Client: My antibody Fv is modelled against an archaeal rhodanese domain-containing protein, covering a surface of helices and neighboring loops.

The target is: MIKHWRATLKLLSSLGKSEEFEWSEITVDELFERVNSDQPPLLIDVRSPKEFNEGYGHLPNARSIPVLKIESHLEDLESFKEKEIVTMCPGGGLSLVAVDILEKAGFKDVKSLKGGTDLWHQSGYPTTIPNMDEGE

The starting heavy and light chains are: VH: EVQLVESGGGLVQPGGSLRLSCAASGYDFKFSIMNWVRQAPGKGLEWVGMILVFFGSTRYNQKFKDRFTISVDKSKNTLYLQMNSLRAEDTAVYYCARRDLIEGDYAIDYWGQGTLVTVSS VL: DIQMTQSPSSLSASVGDRVTITCRASKTITIFLAWYQQKPGKAPKLLIYSASNLQSGVPSRFSGSGSGTDFTLTISSLQPEDFATYYCQQSYSPSYTFGQGTKVEIK

Consultant: Numbering is sequential along each chain. Structures and effects alike are computed, not measured: each effect comes from comparing predicted interfaces. Each step is judged against the parent sequence, the best design so far.

Client: Heavy F31, in CDR-H1, rests against target L68 and L94. Is binding worse or better with F31→L?

Consultant: Far worse, in the prediction. The model finds no convincing placement for the binder. Leucine is still hydrophobic, so this patch may need the ring's breadth.

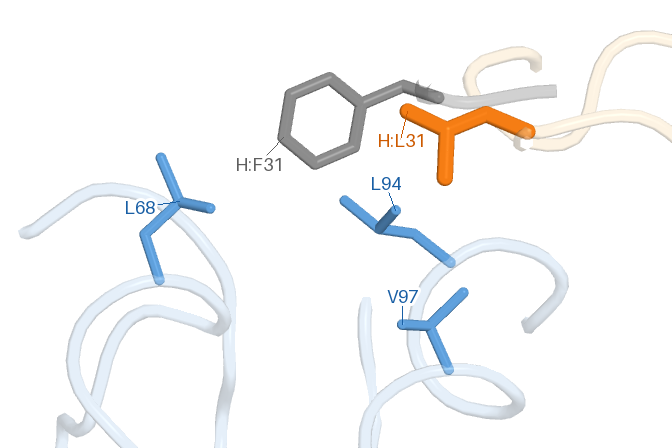
Heavy F31→L beside target L68, L94 and V97, with the old side chain gray, the new one orange and target residues blue. Here and below, any dashes link polar atoms that lie close in one sampled model; the description keeps to bonds found in a majority of the models.

Client: Heavy S57, in CDR-H2, hydrogen-bonds to target D100. Would the S57→F variant bind better or worse than the parent sequence?

Consultant: Much worse, as modelled, with no reliable binding arrangement. Phenylalanine cannot make that bond and probably crowds a space suited to a small residue.

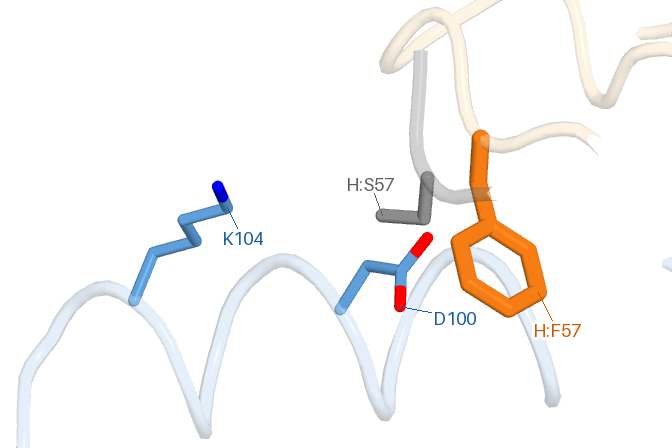
Heavy S57→F with target D100 and K104.

Client: Heavy M50, in CDR-H2, lies against target W23. Would you expect M50→Y to destabilise the complex?

Consultant: Yes, it is predicted to be less stable. Tyrosine keeps no consistent target contact. Flexible methionine may fit around the tryptophan where a rigid ring cannot.

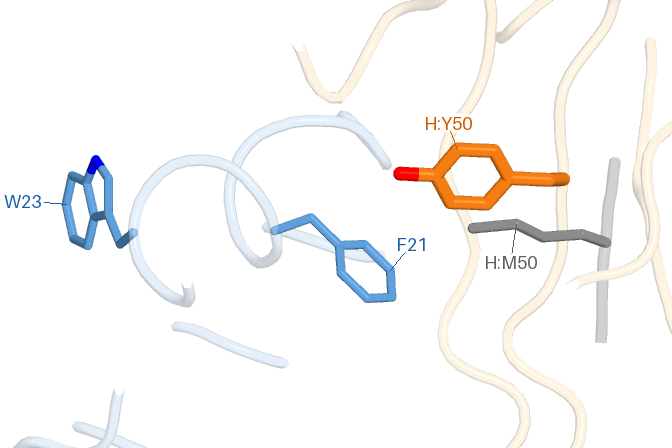
Heavy M50→Y with target F21 and W23.

Client: Heavy F54, also in CDR-H2, covers target V97 and I101. Is binding diminished in the F54→R variant?

Consultant: Yes, predicted binding falls sharply, and the binder's position becomes uncertain. A charged side chain is probably a poor partner for this hydrophobic helix face.

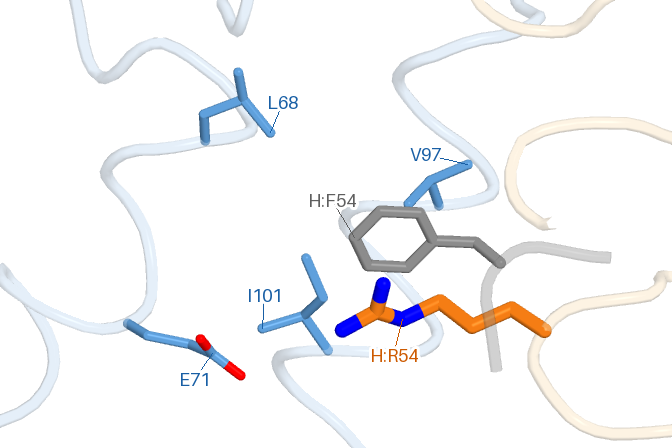
Heavy F54→R with target L68, E71, V97 and I101.

Client: Light S93, in CDR-L3, has no regular target contact. I'm planning S93→G. What happens to binding?

Consultant: Predicted binding stays put, so the parent sequence stands. Glycine makes no lasting contact either, which suggests this side chain matters little. Elsewhere, heavy R59 comes near target K114, a like charge, without evident cost.

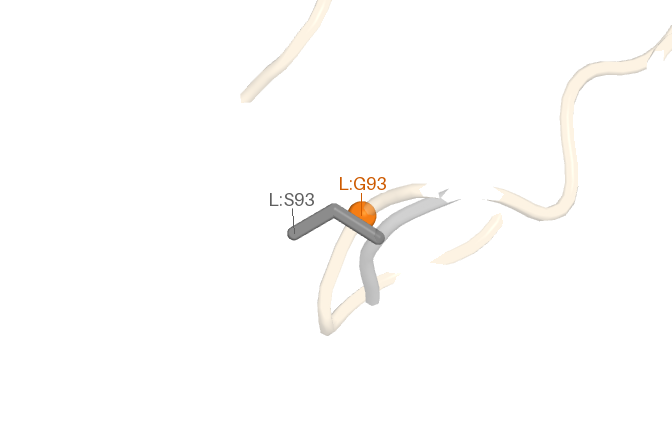
Light S93→G, with the old binder laid onto the new pose and no target residue close enough to draw.

Client: Heavy E103, in CDR-H3, also lacks a consistent target contact. What's the verdict on E103→K?

Consultant: Favorable: stronger predicted binding, and this becomes the parent sequence. Lysine makes no steady contact itself, but heavy L101 gains a backbone-to-backbone hydrogen bond with target L94, and heavy Y106 bonds to the backbone of target G115. The charge reversal may act indirectly, by settling the loop.

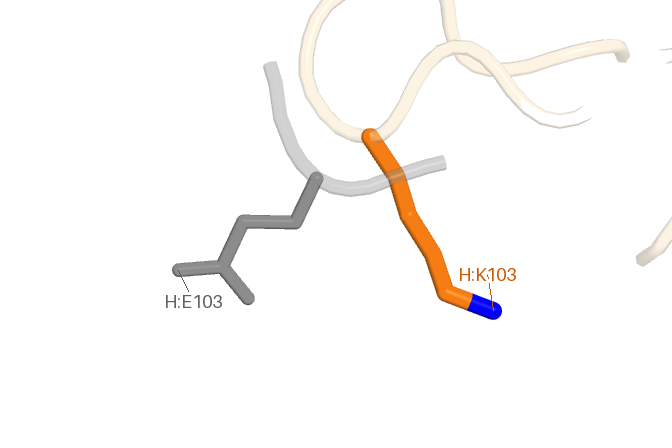
Heavy E103→K, with no target residue close enough to draw.

Client: Besides that backbone bond, heavy L101 sits against target G93. Is binding worse or better with L101→Q?

Consultant: The prediction is far worse. Glutamine loses both contacts and the binder shifts. Heavy I33 now meets target G93, but heavy L52 leaves target D100 and heavy Y106 loses a bond to the backbone of target G92. Leucine's nonpolar side chain probably anchors the loop.

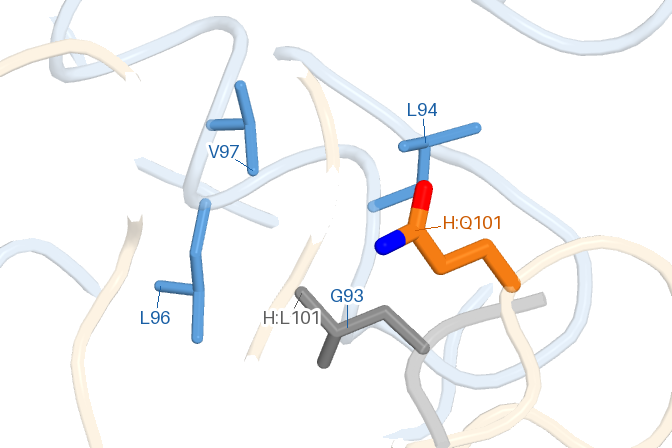
Heavy L101→Q with target G93, L94, L96 and V97.

Client: Heavy G104, in the same loop, just grazes target G91 and G93. Would G104→S bind better or worse than the parent sequence?

Consultant: Neither; it is modelled as about the same, and glycine stays. Serine has no persistent target contact, so a small side chain seems tolerated but adds nothing.

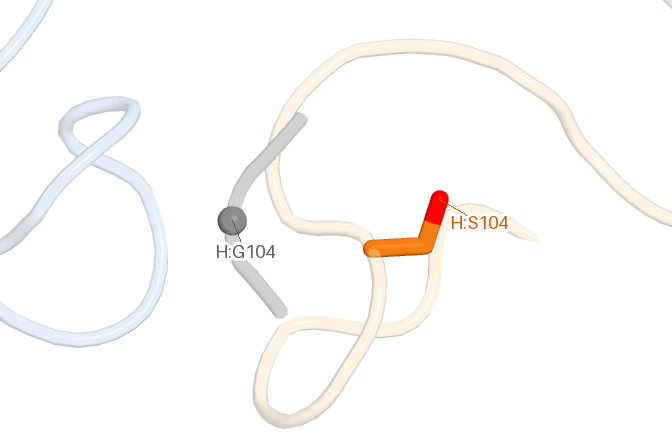
Heavy G104→S, with the old binder laid onto the new pose and no target residue close enough to draw.

Client: Heavy L52, in CDR-H2, nestles among target W23, L96, V97 and D100. Would you expect L52→D to destabilise the complex?

Consultant: Yes, severely, by the prediction; no trustworthy arrangement emerges. Aspartate would likely bury a charge in hydrophobic surroundings, beside the already negative target D100.

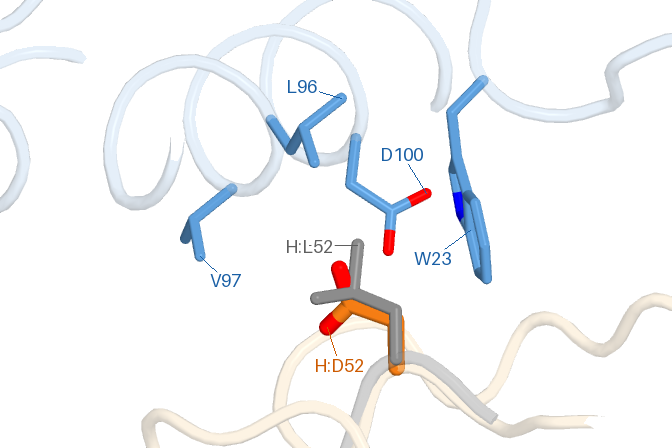
Heavy L52→D, laid onto the earlier design's pose, with target W23, L96, V97 and D100.

Client: Heavy F55, in CDR-H2, leans on target D100, I101 and K104. Is binding diminished with F55→I?

Consultant: Yes, the model has it diminished. Isoleucine keeps only target D100, and heavy L52 loses its contact with that residue. A side chain branched next to the backbone may sit awkwardly in this loop.

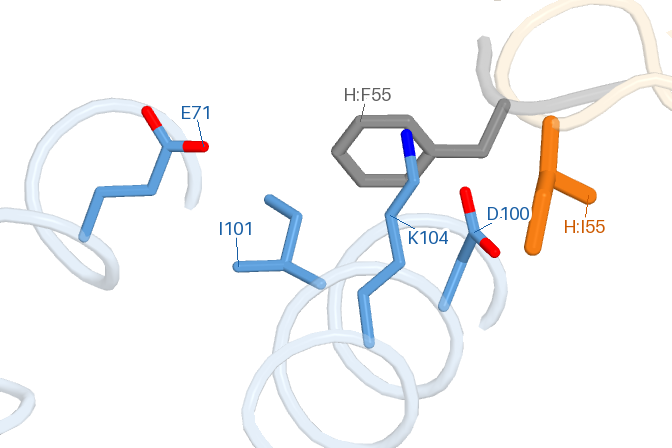
Heavy F55→I with target E71, D100, I101 and K104.

Client: Heavy R99, in CDR-H3, only brushes target G92, G93 and L96. I'm planning R99→H. What happens to binding?

Consultant: Predicted binding decreases. Histidine holds no target contact and the binder moves. New contacts include a hydrogen bond from heavy S57 to target K104 and a salt bridge from heavy K65 to target E20. However, heavy F31 leaves target L94, and heavy Y106 leaves target K114 and G115. Arginine may help position the loops despite touching so little.

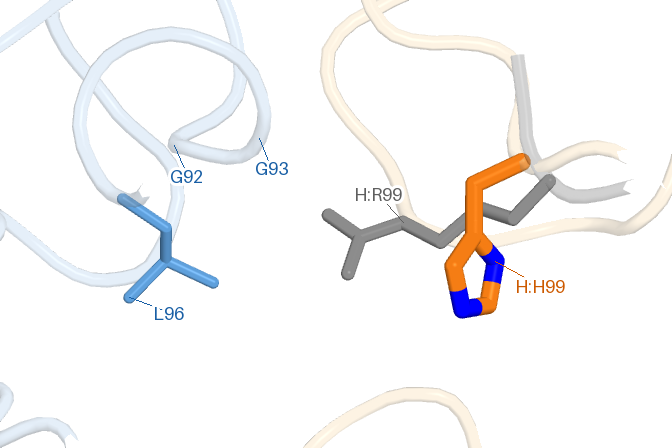
Heavy R99→H with target G92, G93 and L96.

Client: Back to heavy F55, against target D100, I101 and K104. What's the verdict on F55→G?

Consultant: Very favorable: much stronger predicted binding. This is the new parent sequence, keeping heavy K103. The glycine's backbone hydrogen-bonds to target D100 and K104. Losing the side chain probably lets the loop turn and approach these charged residues, which neither phenylalanine nor isoleucine seems to allow.

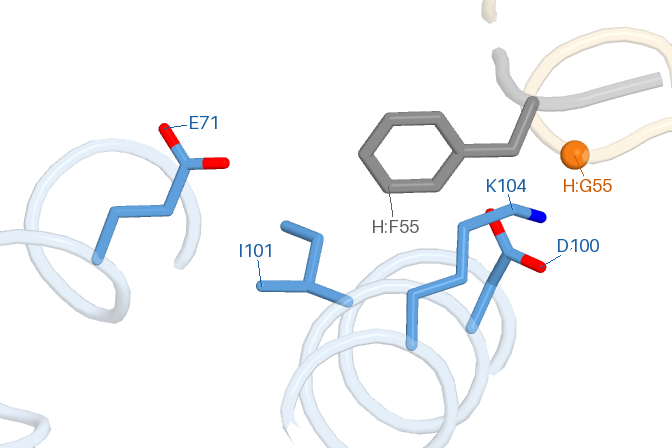
Heavy F55→G with target E71, D100, I101 and K104.

Client: Heavy I33, in CDR-H1, touches target W23. Is binding worse or better with I33→L?

Consultant: Neither; it is essentially unchanged in the model, so isoleucine stays. Leucine meets the same tryptophan, suggesting that either aliphatic shape serves.

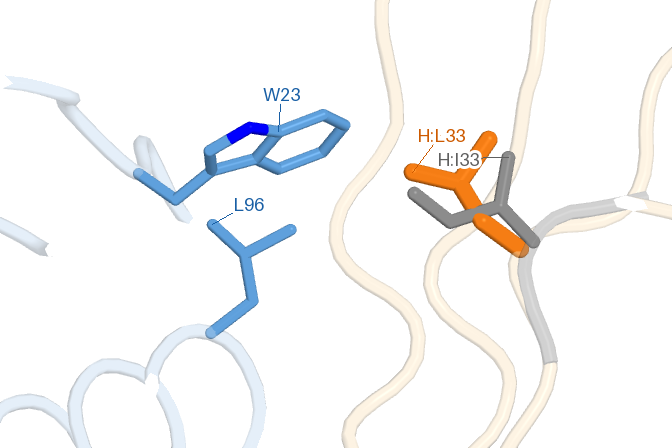
Heavy I33→L with target W23 and L96.

Client: Light Y92, in CDR-L3, hydrogen-bonds through its backbone to target K114. Would Y92→M bind better or worse than the parent sequence?

Consultant: About the same, as predicted, and tyrosine is kept. Methionine rests against target K114 in place of that bond, perhaps an even trade.

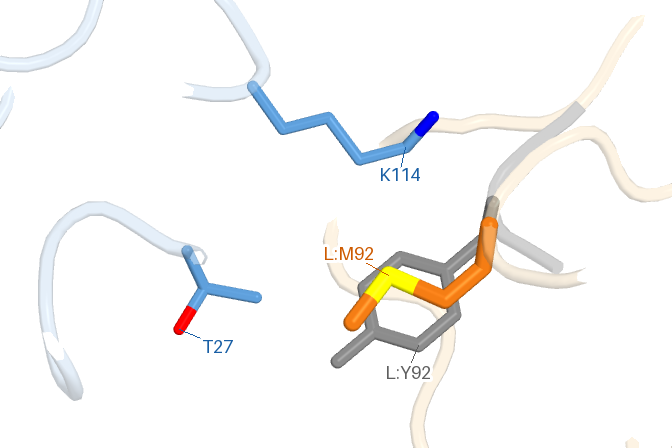
Light Y92→M with target T27 and K114.

Client: Heavy Y106, in CDR-H3, lies along target K114 and hydrogen-bonds to target E25 and the G115 backbone. Would you expect Y106→F to destabilise the complex?

Consultant: Yes, the computed complex is less stable. The ring now meets target P90, G91 and D118 instead. Despite added packing by heavy F31 and L101, heavy L101 and light S91 lose their backbone bonds to target L94 and K114, respectively. The hydroxyl likely holds the side chain in place.

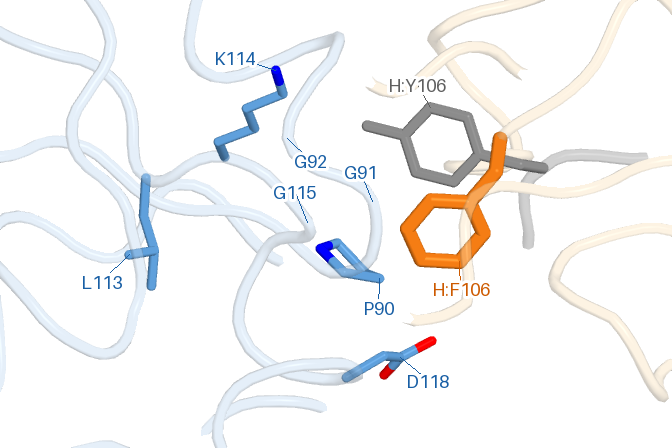
Heavy Y106→F with target P90, G91, G92, K114, G115 and D118.

Client: With heavy Y106 still contacting target E25, K114 and G115, is binding diminished by Y106→Q?

Consultant: No, predicted binding is about level, and the parent sequence stands. Glutamine hydrogen-bonds to target K114 and the G91 backbone, while heavy R59 gains a bond to the target E22 backbone. Together with the phenylalanine result, this suggests hydrogen bonding matters more here than a ring.

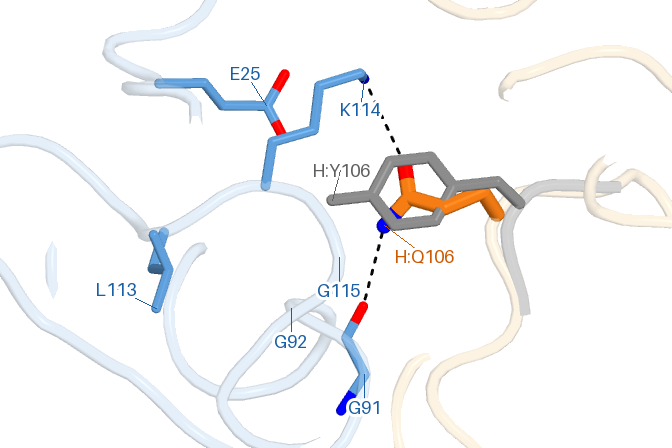
Heavy Y106→Q with target E25, G91, G92, K114 and G115.

Client: Which design comes out best overall?

Consultant: The one carrying heavy E103→K and heavy F55→G. It is predicted to bind far better than the start, with a confidently modelled interface.

Its sequence is: VH: EVQLVESGGGLVQPGGSLRLSCAASGYDFKFSIMNWVRQAPGKGLEWVGMILVFGGSTRYNQKFKDRFTISVDKSKNTLYLQMNSLRAEDTAVYYCARRDLIKGDYAIDYWGQGTLVTVSS VL: DIQMTQSPSSLSASVGDRVTITCRASKTITIFLAWYQQKPGKAPKLLIYSASNLQSGVPSRFSGSGSGTDFTLTISSLQPEDFATYYCQQSYSPSYTFGQGTKVEIK

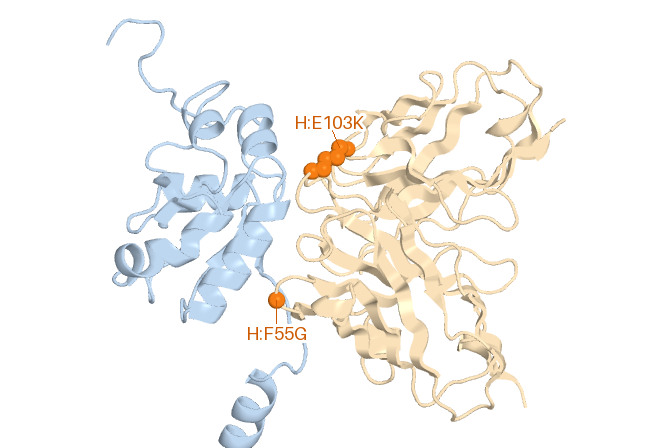
The whole final complex, with the target pale blue, the binder pale orange and the changed positions as orange spheres.

Client: So what does this target want from a binder?

Consultant: The predictions favor hydrophobic cover for target W23, L94, L96, V97 and I101. That means phenylalanine at heavy 31 and 54, leucine at heavy 52, methionine at heavy 50, and isoleucine or leucine at heavy 33. Heavy L101 holds the neighboring target G93.

At target D100 and K104, they favor backbone hydrogen bonds from glycine at heavy 55, with a small serine at heavy 57. Near target K114, heavy 106 does best with a hydrogen-bonding side chain, tyrosine or glutamine. Within CDR-H3, arginine at heavy 99 and lysine at heavy 103 are preferred, probably for indirect reasons.

Light I31 and F32 cover target L119, and the light S91 and Y92 backbones bond to target K114. Light 92, light 93 and heavy 104 tolerate the replacements tried.

The predictions argue against charge at heavy 52 or 54, glutamine at heavy 101, a smaller side chain at heavy 31, aromatic bulk at heavy 50 or 57, bulky side chains at heavy 55, and a purely nonpolar ring at heavy 106.